# Side-chain swaps in a minibinder against a Blastococcus heme-binding protein

The target was the heme-binding protein of Blastococcus sp. CT_GayMR20, or possibly one domain of it.

Target sequence: MESKMKPEEQSMPIDYGIVADVMRFAVEHGRERGFNVACGVVDPSGRPLGVLKHPDALWTTPDMALGKATLASAFREPTAPLFERWQRERPQYGVSIAAWGVGNGWFAVEGGVPVKVGDGGVVAAAIGISGGFPATIDAEIADVAVERMIALLGDSSQG

Starting binder sequence: SPSNITVSAYATDGAPASPEELERIRREVAEAVKPFGGTFKVTVFVLPKTYAVVIRSASGEVYKAKVSKRGDAREAGEFLRRVVEEEAA

A model of the two together, with the target as the first chain:
């Protein structure tokens, strides 16, 4: 049985120009906060769309940023409240998730935020930030990066 | 409810803006949203033909609207009013 998908029903990849703009903005925003960060962006399946590191950020930050983004895409919520809720309500689950993620290089800490669009809150991407201190700085930079991506995605839909 | 609304403004690659212009936008939008209560983060991104107004609520929900550059602060205030009503429902 065969059916033809309408254009709006197809999975549409995020334009890489938007990904690049958002990553540059995030790294520059980190500098305005006094920190050298890396920004990672992943698709809804947690696969990298891009990563950008300030040259003076620690060499681990790109991997950490992508790992936070991957976790946010997987659970479809920001990693900060997710981690906090696990510690409060399901500490053994949080330990199991971290252990399961060792081979995948992802981090269960603040700084990953999903990009949700549309009425249903569909996850279109996720963004991770690493290199700020305390860890709430990473989450704050990720939040504004997500806001920027949402703004830019809406603009492209006019075209 | 007590008002805890923050406003930020940023240029984008396709629509550069001076720091002075960004501060004017931030200030005008902050004044327009001042009458509302609740906790919101309002972020304005300058686009080539419009402003994108993005509102994050305390619940973490994110709302987005485009407003004209001529009516930017008034339309941003009207947009926040609708968000406040939706969050109360």
């Amino acid at each position: 049985m065969e059916s033809k998908m309408k254009p709006e029903e197809q999975s549409m990849p995020i334009d890489y120009g938007i990904v690049a703009d958002v990553m540059r903005f995030a790294v520059e925003h980190g500098r305005e906060r006094g920190f050298n960060v890396a920004c990672g962006v992943v698709d809804p399946s947690g696969r990298p769309l891009g990563v950008l590191k300030h040259p003076d950020a620690l060499w681990t930050t790109p991997d950490m940023a992508l790992g936070k983004a991957t976790l946010a895409s997987a659970f479809r919520e920001p990693t900060a409240p997710l981690f906090e809720r696990w510690q409060r309500e399901r500490p053994q689950y949080g330990v199991s998730i971290a252990a399961w993620g060792v081979g995948n290089g992802w981090f269960a800490v603040e700084g990953g935020v999903p990009v949700k669009v549309g009425d249903g809150g569909v996850v279109a991407a996720a963004i991770g930030i690493s290199g700020g201190f305390p860890a709430t700085i990473d989450a704050e930079i990720a939040d504004v990066a997500v806001e920027r991506m949402i703004a830019l995605l809406g603009d492209s839909s006019q075209g | 409810s007590p008002s805890n609304i923050t406003v930020s403004a940023y240029a984008t690659d396709g629509a550069p803006a001076s720091p002075e212009e960004l501060e004017r936008i931030r200030r005008e939008v902050a004044e327009a949203v001042k009458p509302f209560g609740g906790t919101f983060k309002v972020t304005v991104f300058v686009l080539p033909k419009t402003y994108a107004v993005v509102i994050r609520s305390a619940s973490g929900e994110v709302y987005k609207a485009k407003v004209s550059k001529r009516g930017d602060a008034r339309e941003a205030g009207e947009f926040l009013r609708r968000v406040v009503e939706e969050e109360a429902a």

All structures and binding effects described here were computed, and would need to be confirmed by experiment.

## p.Phe45Tyr and p.Ala52Ile

The model suggested that p.Phe45Tyr with p.Ala52Ile left affinity far lower than in the starting design, which remained the current lead. On the binder's second strand, Phe45 had rested against target Glu147, Arg148 and Ala151; tyrosine kept only the latter two. Ile52, on the third strand, reached target Asp155 as well as Ala151. The binder shifted, losing the hydrogen bond from its Thr43 to Glu147 and part of its Tyr10 packing, so the added bulk may have fitted poorly.

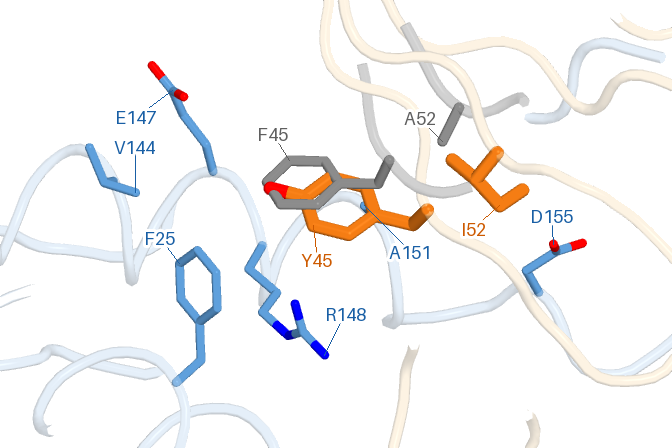
The p.Phe45Tyr and p.Ala52Ile swaps, with old side chains in gray, new ones in orange, and target residues including Glu147, Arg148 and Ala151 in blue. Only one of the repeated predictions is pictured each time, with dashes for its possible hydrogen bonds; the text follows the consensus of the predictions, so the two can differ.

## p.Asp13Met and p.Lys41Asp

These swaps yielded a binder predicted to grip less firmly than the current lead. In a binder loop, Met13 packed against target Gly17, Ile18, Asp21 and Leu152 but gave up the salt bridge to Arg24. Asp41 lost the lysine's marginal contact with target Asp143. Despite new contacts elsewhere, binder Thr43 again lost its hydrogen bond and Tyr10 some packing, which may have outweighed the gains.

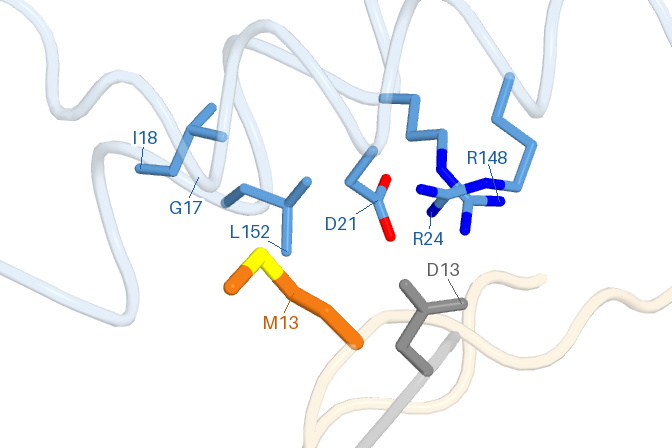
The p.Asp13Met swap beside target Ile18, Asp21, Arg24 and Leu152.

## p.Tyr10Phe and p.Arg56Leu

This candidate was classified computationally as strongly affinity-reducing. Phe10, on the binder's first strand, preserved the packing against target Phe25, His29 and Val144. On the third strand, Arg56 had formed salt bridges with target Asp143 and Glu147 and a hydrogen bond to the Asp143 backbone, whereas leucine only grazed Glu147. Removing a positive charge from this acidic patch was the likelier cause.

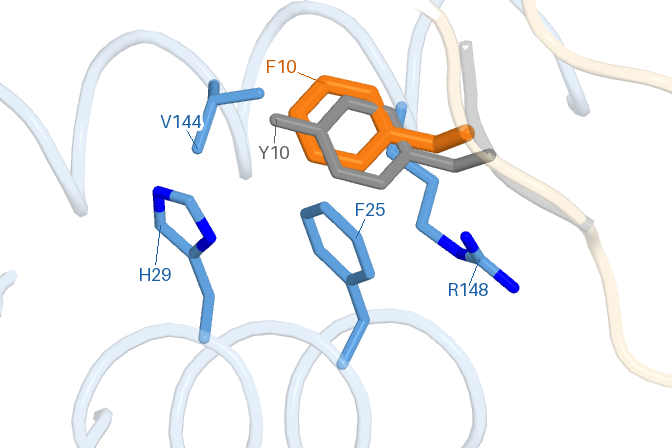
The p.Tyr10Phe swap with target Phe25, His29 and Val144.

## p.Glu61Arg and p.Lys66Arg

The predicted change in binding for this pair was essentially none, and the current lead was retained. Binder position 61 had no stable contact with either side chain. Arg66 traded the lysine's bonds to target Gly154 and Asp155 for hydrogen bonds to the backbone of Ala151 and Leu153, apparently an even exchange.

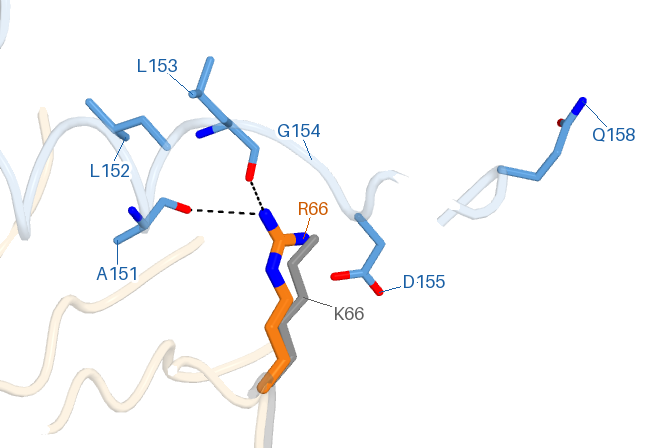
The p.Lys66Arg swap near target Ala151, Leu153, Gly154 and Asp155.

## p.Asp13Glu and p.Lys64Tyr

Together, these swaps were predicted to strengthen binding, and both entered the current lead. Like aspartate, binder Glu13 paired with target Arg24 while lying near the like-charged Asp21. On the fourth strand, Lys64 had packed only against target Ile150; tyrosine added Ala151, Gly154 and a backbone-to-backbone hydrogen bond with Met5. The ring's broader surface plausibly explained the gain, although it was not tested alone.

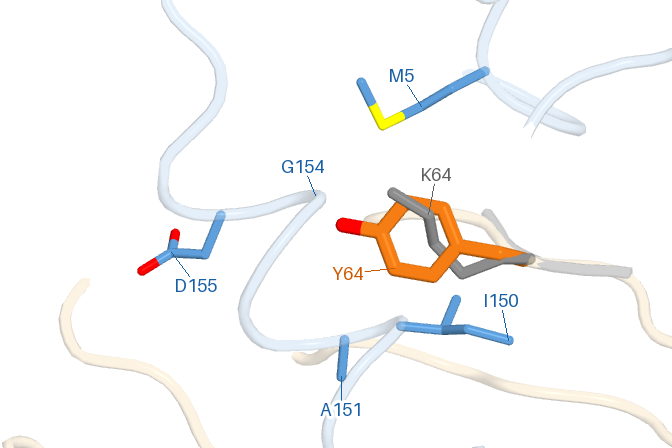
The p.Lys64Tyr swap with target Met5, Ile150, Ala151 and Gly154.

## p.Val44Ile and p.Val54Leu

The model suggested that these swaps left affinity higher than before, and both were carried forward. Binder position 44 made no lasting target contact in either form. On the third strand, the longer Leu54 kept valine's contact with target Glu147 and also reached Ile150. This hydrophobic contact may have outweighed the packing lost by binder Thr12 against Arg148, and by Tyr64 against Ala151 and Gly154.

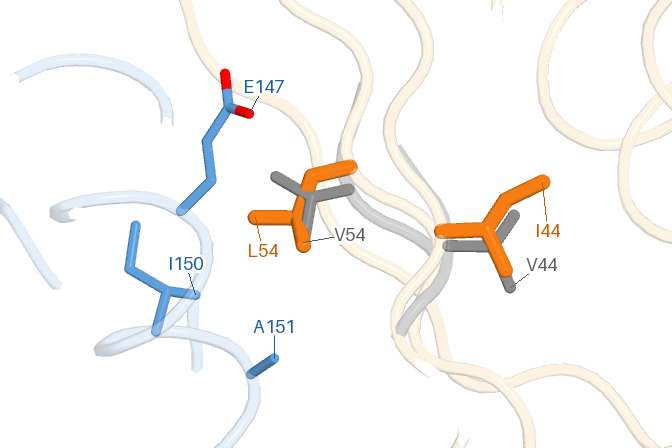
The p.Val54Leu and p.Val44Ile swaps, with target Glu147, Ile150 and Ala151.

## p.Tyr10Phe and p.Arg56Tyr

This pair yielded a binder expected to grip far less firmly than the current lead. It could not be placed reliably on the target, so its contacts were unknown. Since binder Phe10 had previously kept its packing, suspicion fell on neutral Tyr56, which could not replace the arginine's salt bridges.

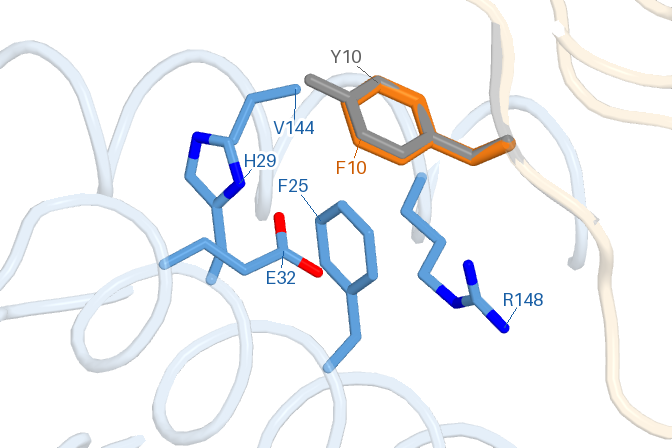
The p.Tyr10Phe swap near target Phe25, His29 and Val144.

## p.Thr43Lys and p.Lys66Asn

The prediction classed this candidate as strongly affinity-reducing. Binder Lys43 replaced threonine's hydrogen bond to target Glu147 with a salt bridge and also touched Val144. Asn66 bonded to target Met1 and Gln158, abandoning the Glu8 salt bridge and Gly154 hydrogen bond that lysine made in the current lead. The binder moved and its Phe45 left target Phe25, suggesting that the new bonds came at a cost to the overall fit.

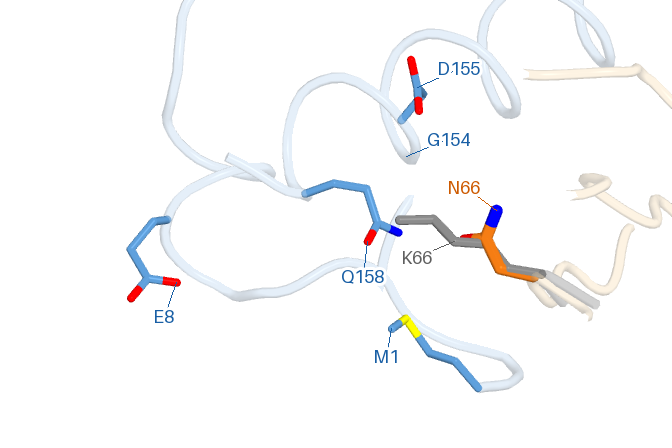
The p.Lys66Asn swap with target Met1, Glu8, Gly154 and Gln158.

## p.Tyr10Ile and p.Thr12Trp

The computed change in binding for these first-strand swaps was a large decrease, and no reliable binding arrangement emerged. Isoleucine removed the ring that had lain against target Phe25, His29 and Val144, while tryptophan added bulk where threonine had only brushed Arg148 and Leu152. Either could have been responsible.

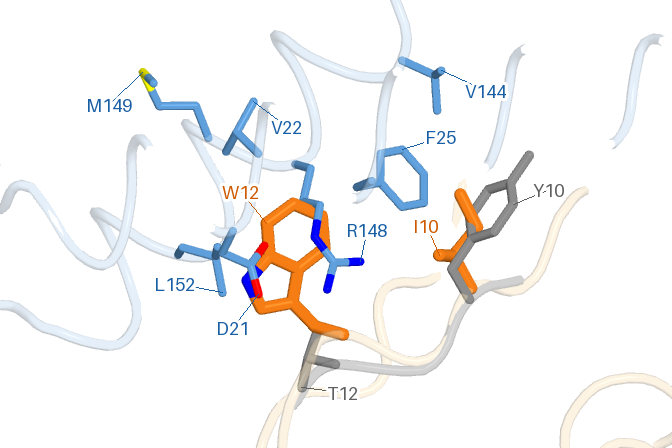
The p.Tyr10Ile and p.Thr12Trp swaps laid onto the earlier design's pose, near target Phe25, Val144, Arg148 and Leu152.

## p.Leu47Arg and p.Leu54Arg

These swaps were predicted to weaken binding greatly, and the complex could not be modelled with confidence. Binder Leu47, in a loop, had packed against target Asp155, and Leu54 against Glu147 and Ile150. Despite the nearby acids, long charged side chains were perhaps poor substitutes for compact nonpolar ones.

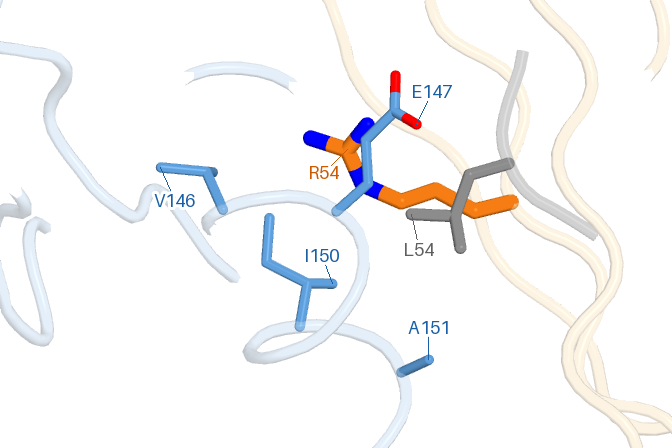
The p.Leu54Arg swap beside target Glu147 and Ile150.

## p.Phe79Asn and p.Glu86Asp

The model suggested that this pair left affinity lower than before. Both positions lay on the binder's second helix and had packed against target Met5. Neither smaller replacement held that contact, implying that covering the methionine was useful.

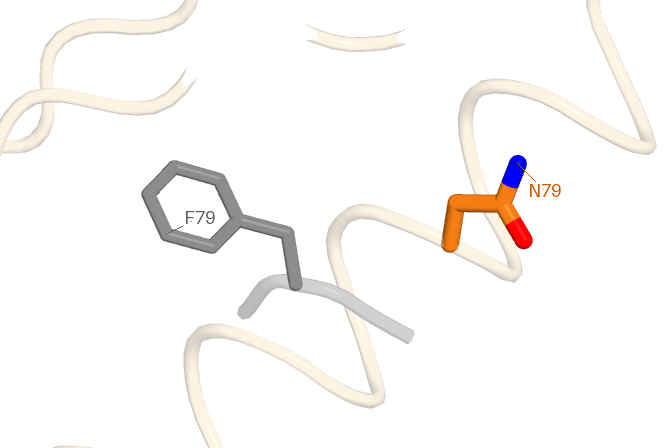
The p.Phe79Asn swap, with the old binder laid onto the new pose and no target residue close enough to draw.

## p.Glu13Asp and p.Tyr64Ala

These swaps yielded a binder predicted to hold the target less firmly than the current lead. Binder Asp13 kept the salt bridge to target Arg24. Tyr64 had by now packed against target Lys6, Pro7, Glu8 and Ile150 and bonded to the Met5 backbone, whereas alanine scarcely reached Ile150. Losing the ring was the more probable cause.

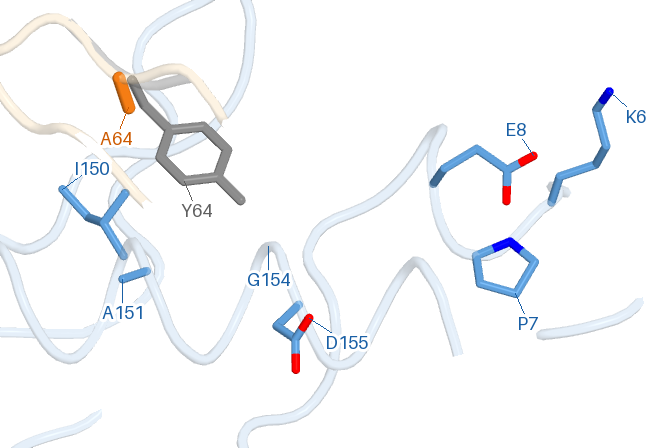
The p.Tyr64Ala swap with target Lys6, Pro7, Glu8 and Ile150.

## p.Leu47Ile and p.Arg56His

This candidate fell into the strongly affinity-reducing class in the calculations, with no dependable placement on the target. Shorter and mostly uncharged, histidine was unlikely to bridge target Asp143 and Glu147 as arginine had. An effect of the branched Ile47 in the binder's loop could not be excluded.

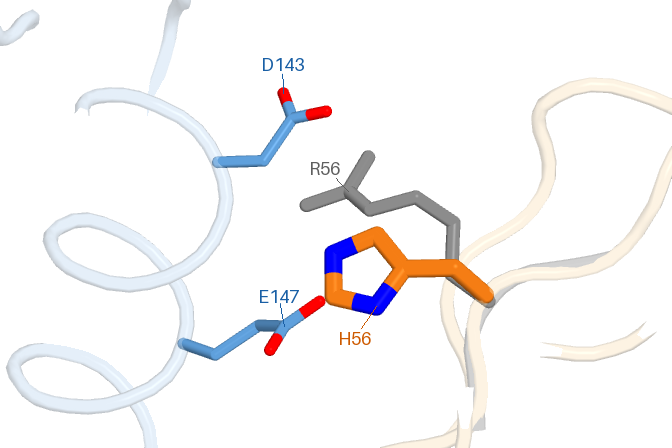
The p.Arg56His swap laid onto the earlier design's pose, beside target Asp143 and Glu147.

## p.Leu54Phe and p.Tyr64Arg

The modelled change in binding for this pair was a decrease. Binder Phe54 added target Ala151 to leucine's contacts, but Arg64 kept only Ile150 and lost the segment from Met5 to Glu8. The binder also shifted, and its Arg56 lost the hydrogen bond to target Asp143. The extra packing apparently did not compensate.

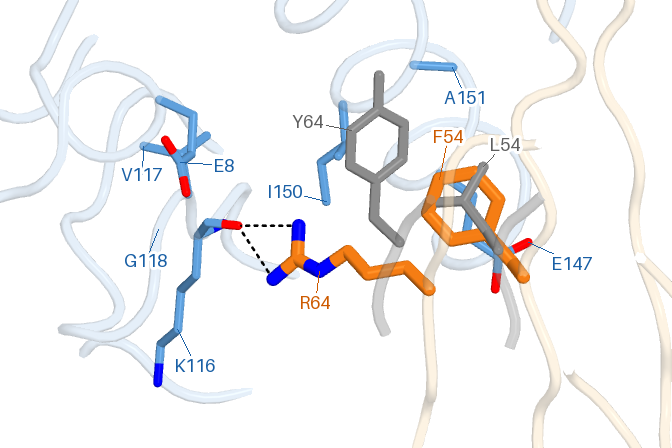
The p.Tyr64Arg and p.Leu54Phe swaps near target Glu8, Glu147, Ile150 and Ala151.

## p.Ala52Pro and p.Leu54Met

These third-strand swaps were expected to weaken binding greatly. Binder Pro52 still touched target Ala151, and Met54 still touched Glu147 and Ile150, so these contacts did not explain the result. Proline lacks a backbone amide hydrogen and may have distorted the strand, consistent with a shift in position and the loss of binder Lys66's bond to target Gly154.

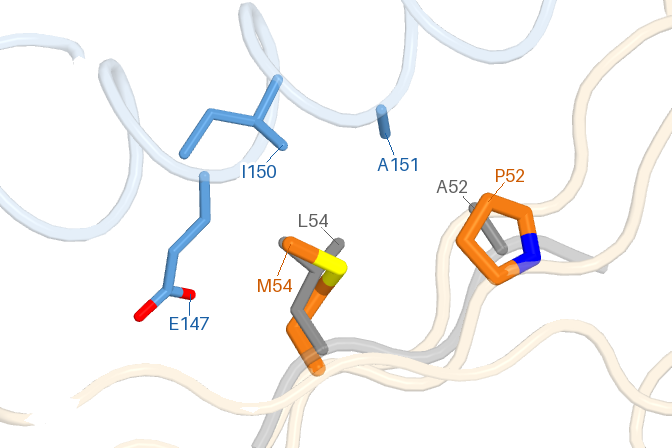
The p.Leu54Met and p.Ala52Pro swaps with target Glu147, Ile150 and Ala151.

## p.Phe45Val and p.Phe79Ile

The model suggested that these swaps left affinity far lower than before. Binder Phe45 had spanned target Phe25, Glu147, Arg148 and Ala151, but valine reached only Ala151. Ile79 lost target Met5, and the binder moved. The smaller side chains probably left the interface underfilled.

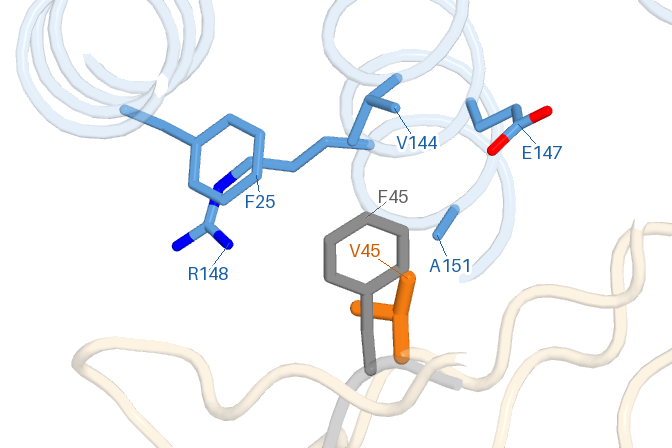
The p.Phe45Val swap with target Phe25, Glu147, Arg148 and Ala151.

## p.Pro48Lys and p.Tyr64Lys

This pair yielded a binder predicted to grip less firmly than the current lead. Lys48, in a binder loop, lost proline's faint contact with target Asp155. Lys64 retained Ile150 but none of tyrosine's contacts from Met5 to Glu8, again pointing to the value of the ring.

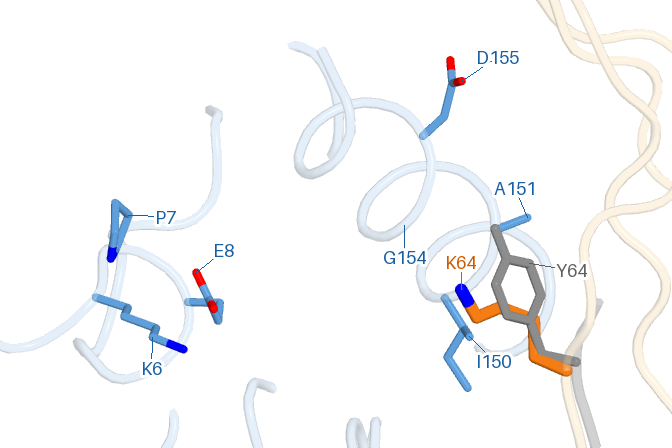
The p.Tyr64Lys swap with target Lys6, Pro7, Glu8 and Ile150.

## The resulting design

The best design carried p.Asp13Glu, p.Val44Ile, p.Val54Leu and p.Lys64Tyr. It was predicted to bind far better than the starting design, with a confidently modelled interface.

Final binder sequence: SPSNITVSAYATEGAPASPEELERIRREVAEAVKPFGGTFKVTIFVLPKTYAVLIRSASGEVYYAKVSKRGDAREAGEFLRRVVEEEAA

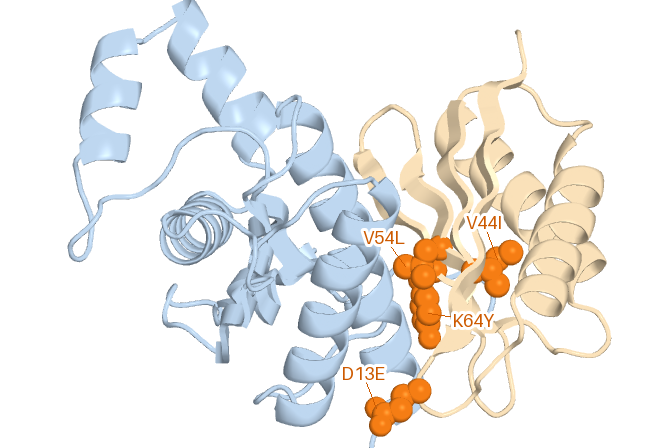
The whole final complex, with the target in pale blue, the binder in pale orange, and side chains differing from the start as orange spheres.

## What the target favored

Because swaps came in pairs, preferences at single positions remained inferences. The predictions favored aromatic binder residues at position 10, against target Phe25, His29 and Val144, and at 45, where phenylalanine spanned Phe25, Glu147, Arg148 and Ala151. They also favored Tyr64 against Ile150 and the target's N-terminal segment, Leu54 against Glu147 and Ile150, a small Ala52 against Ala151, and Leu47 beside Asp155. Binder Phe79 and Glu86 helped cover target Met5.

Among polar contacts, the predictions favored binder Arg56 facing target Asp143 and Glu147, Thr43 bonded to Glu147, an acid at 13 facing Arg24, and a basic residue at 66 near Gly154. They argued against replacing Arg56, removing the rings at 10, 45, 64 or 79, putting bulk or proline at 52, and placing charges at 47 and 54.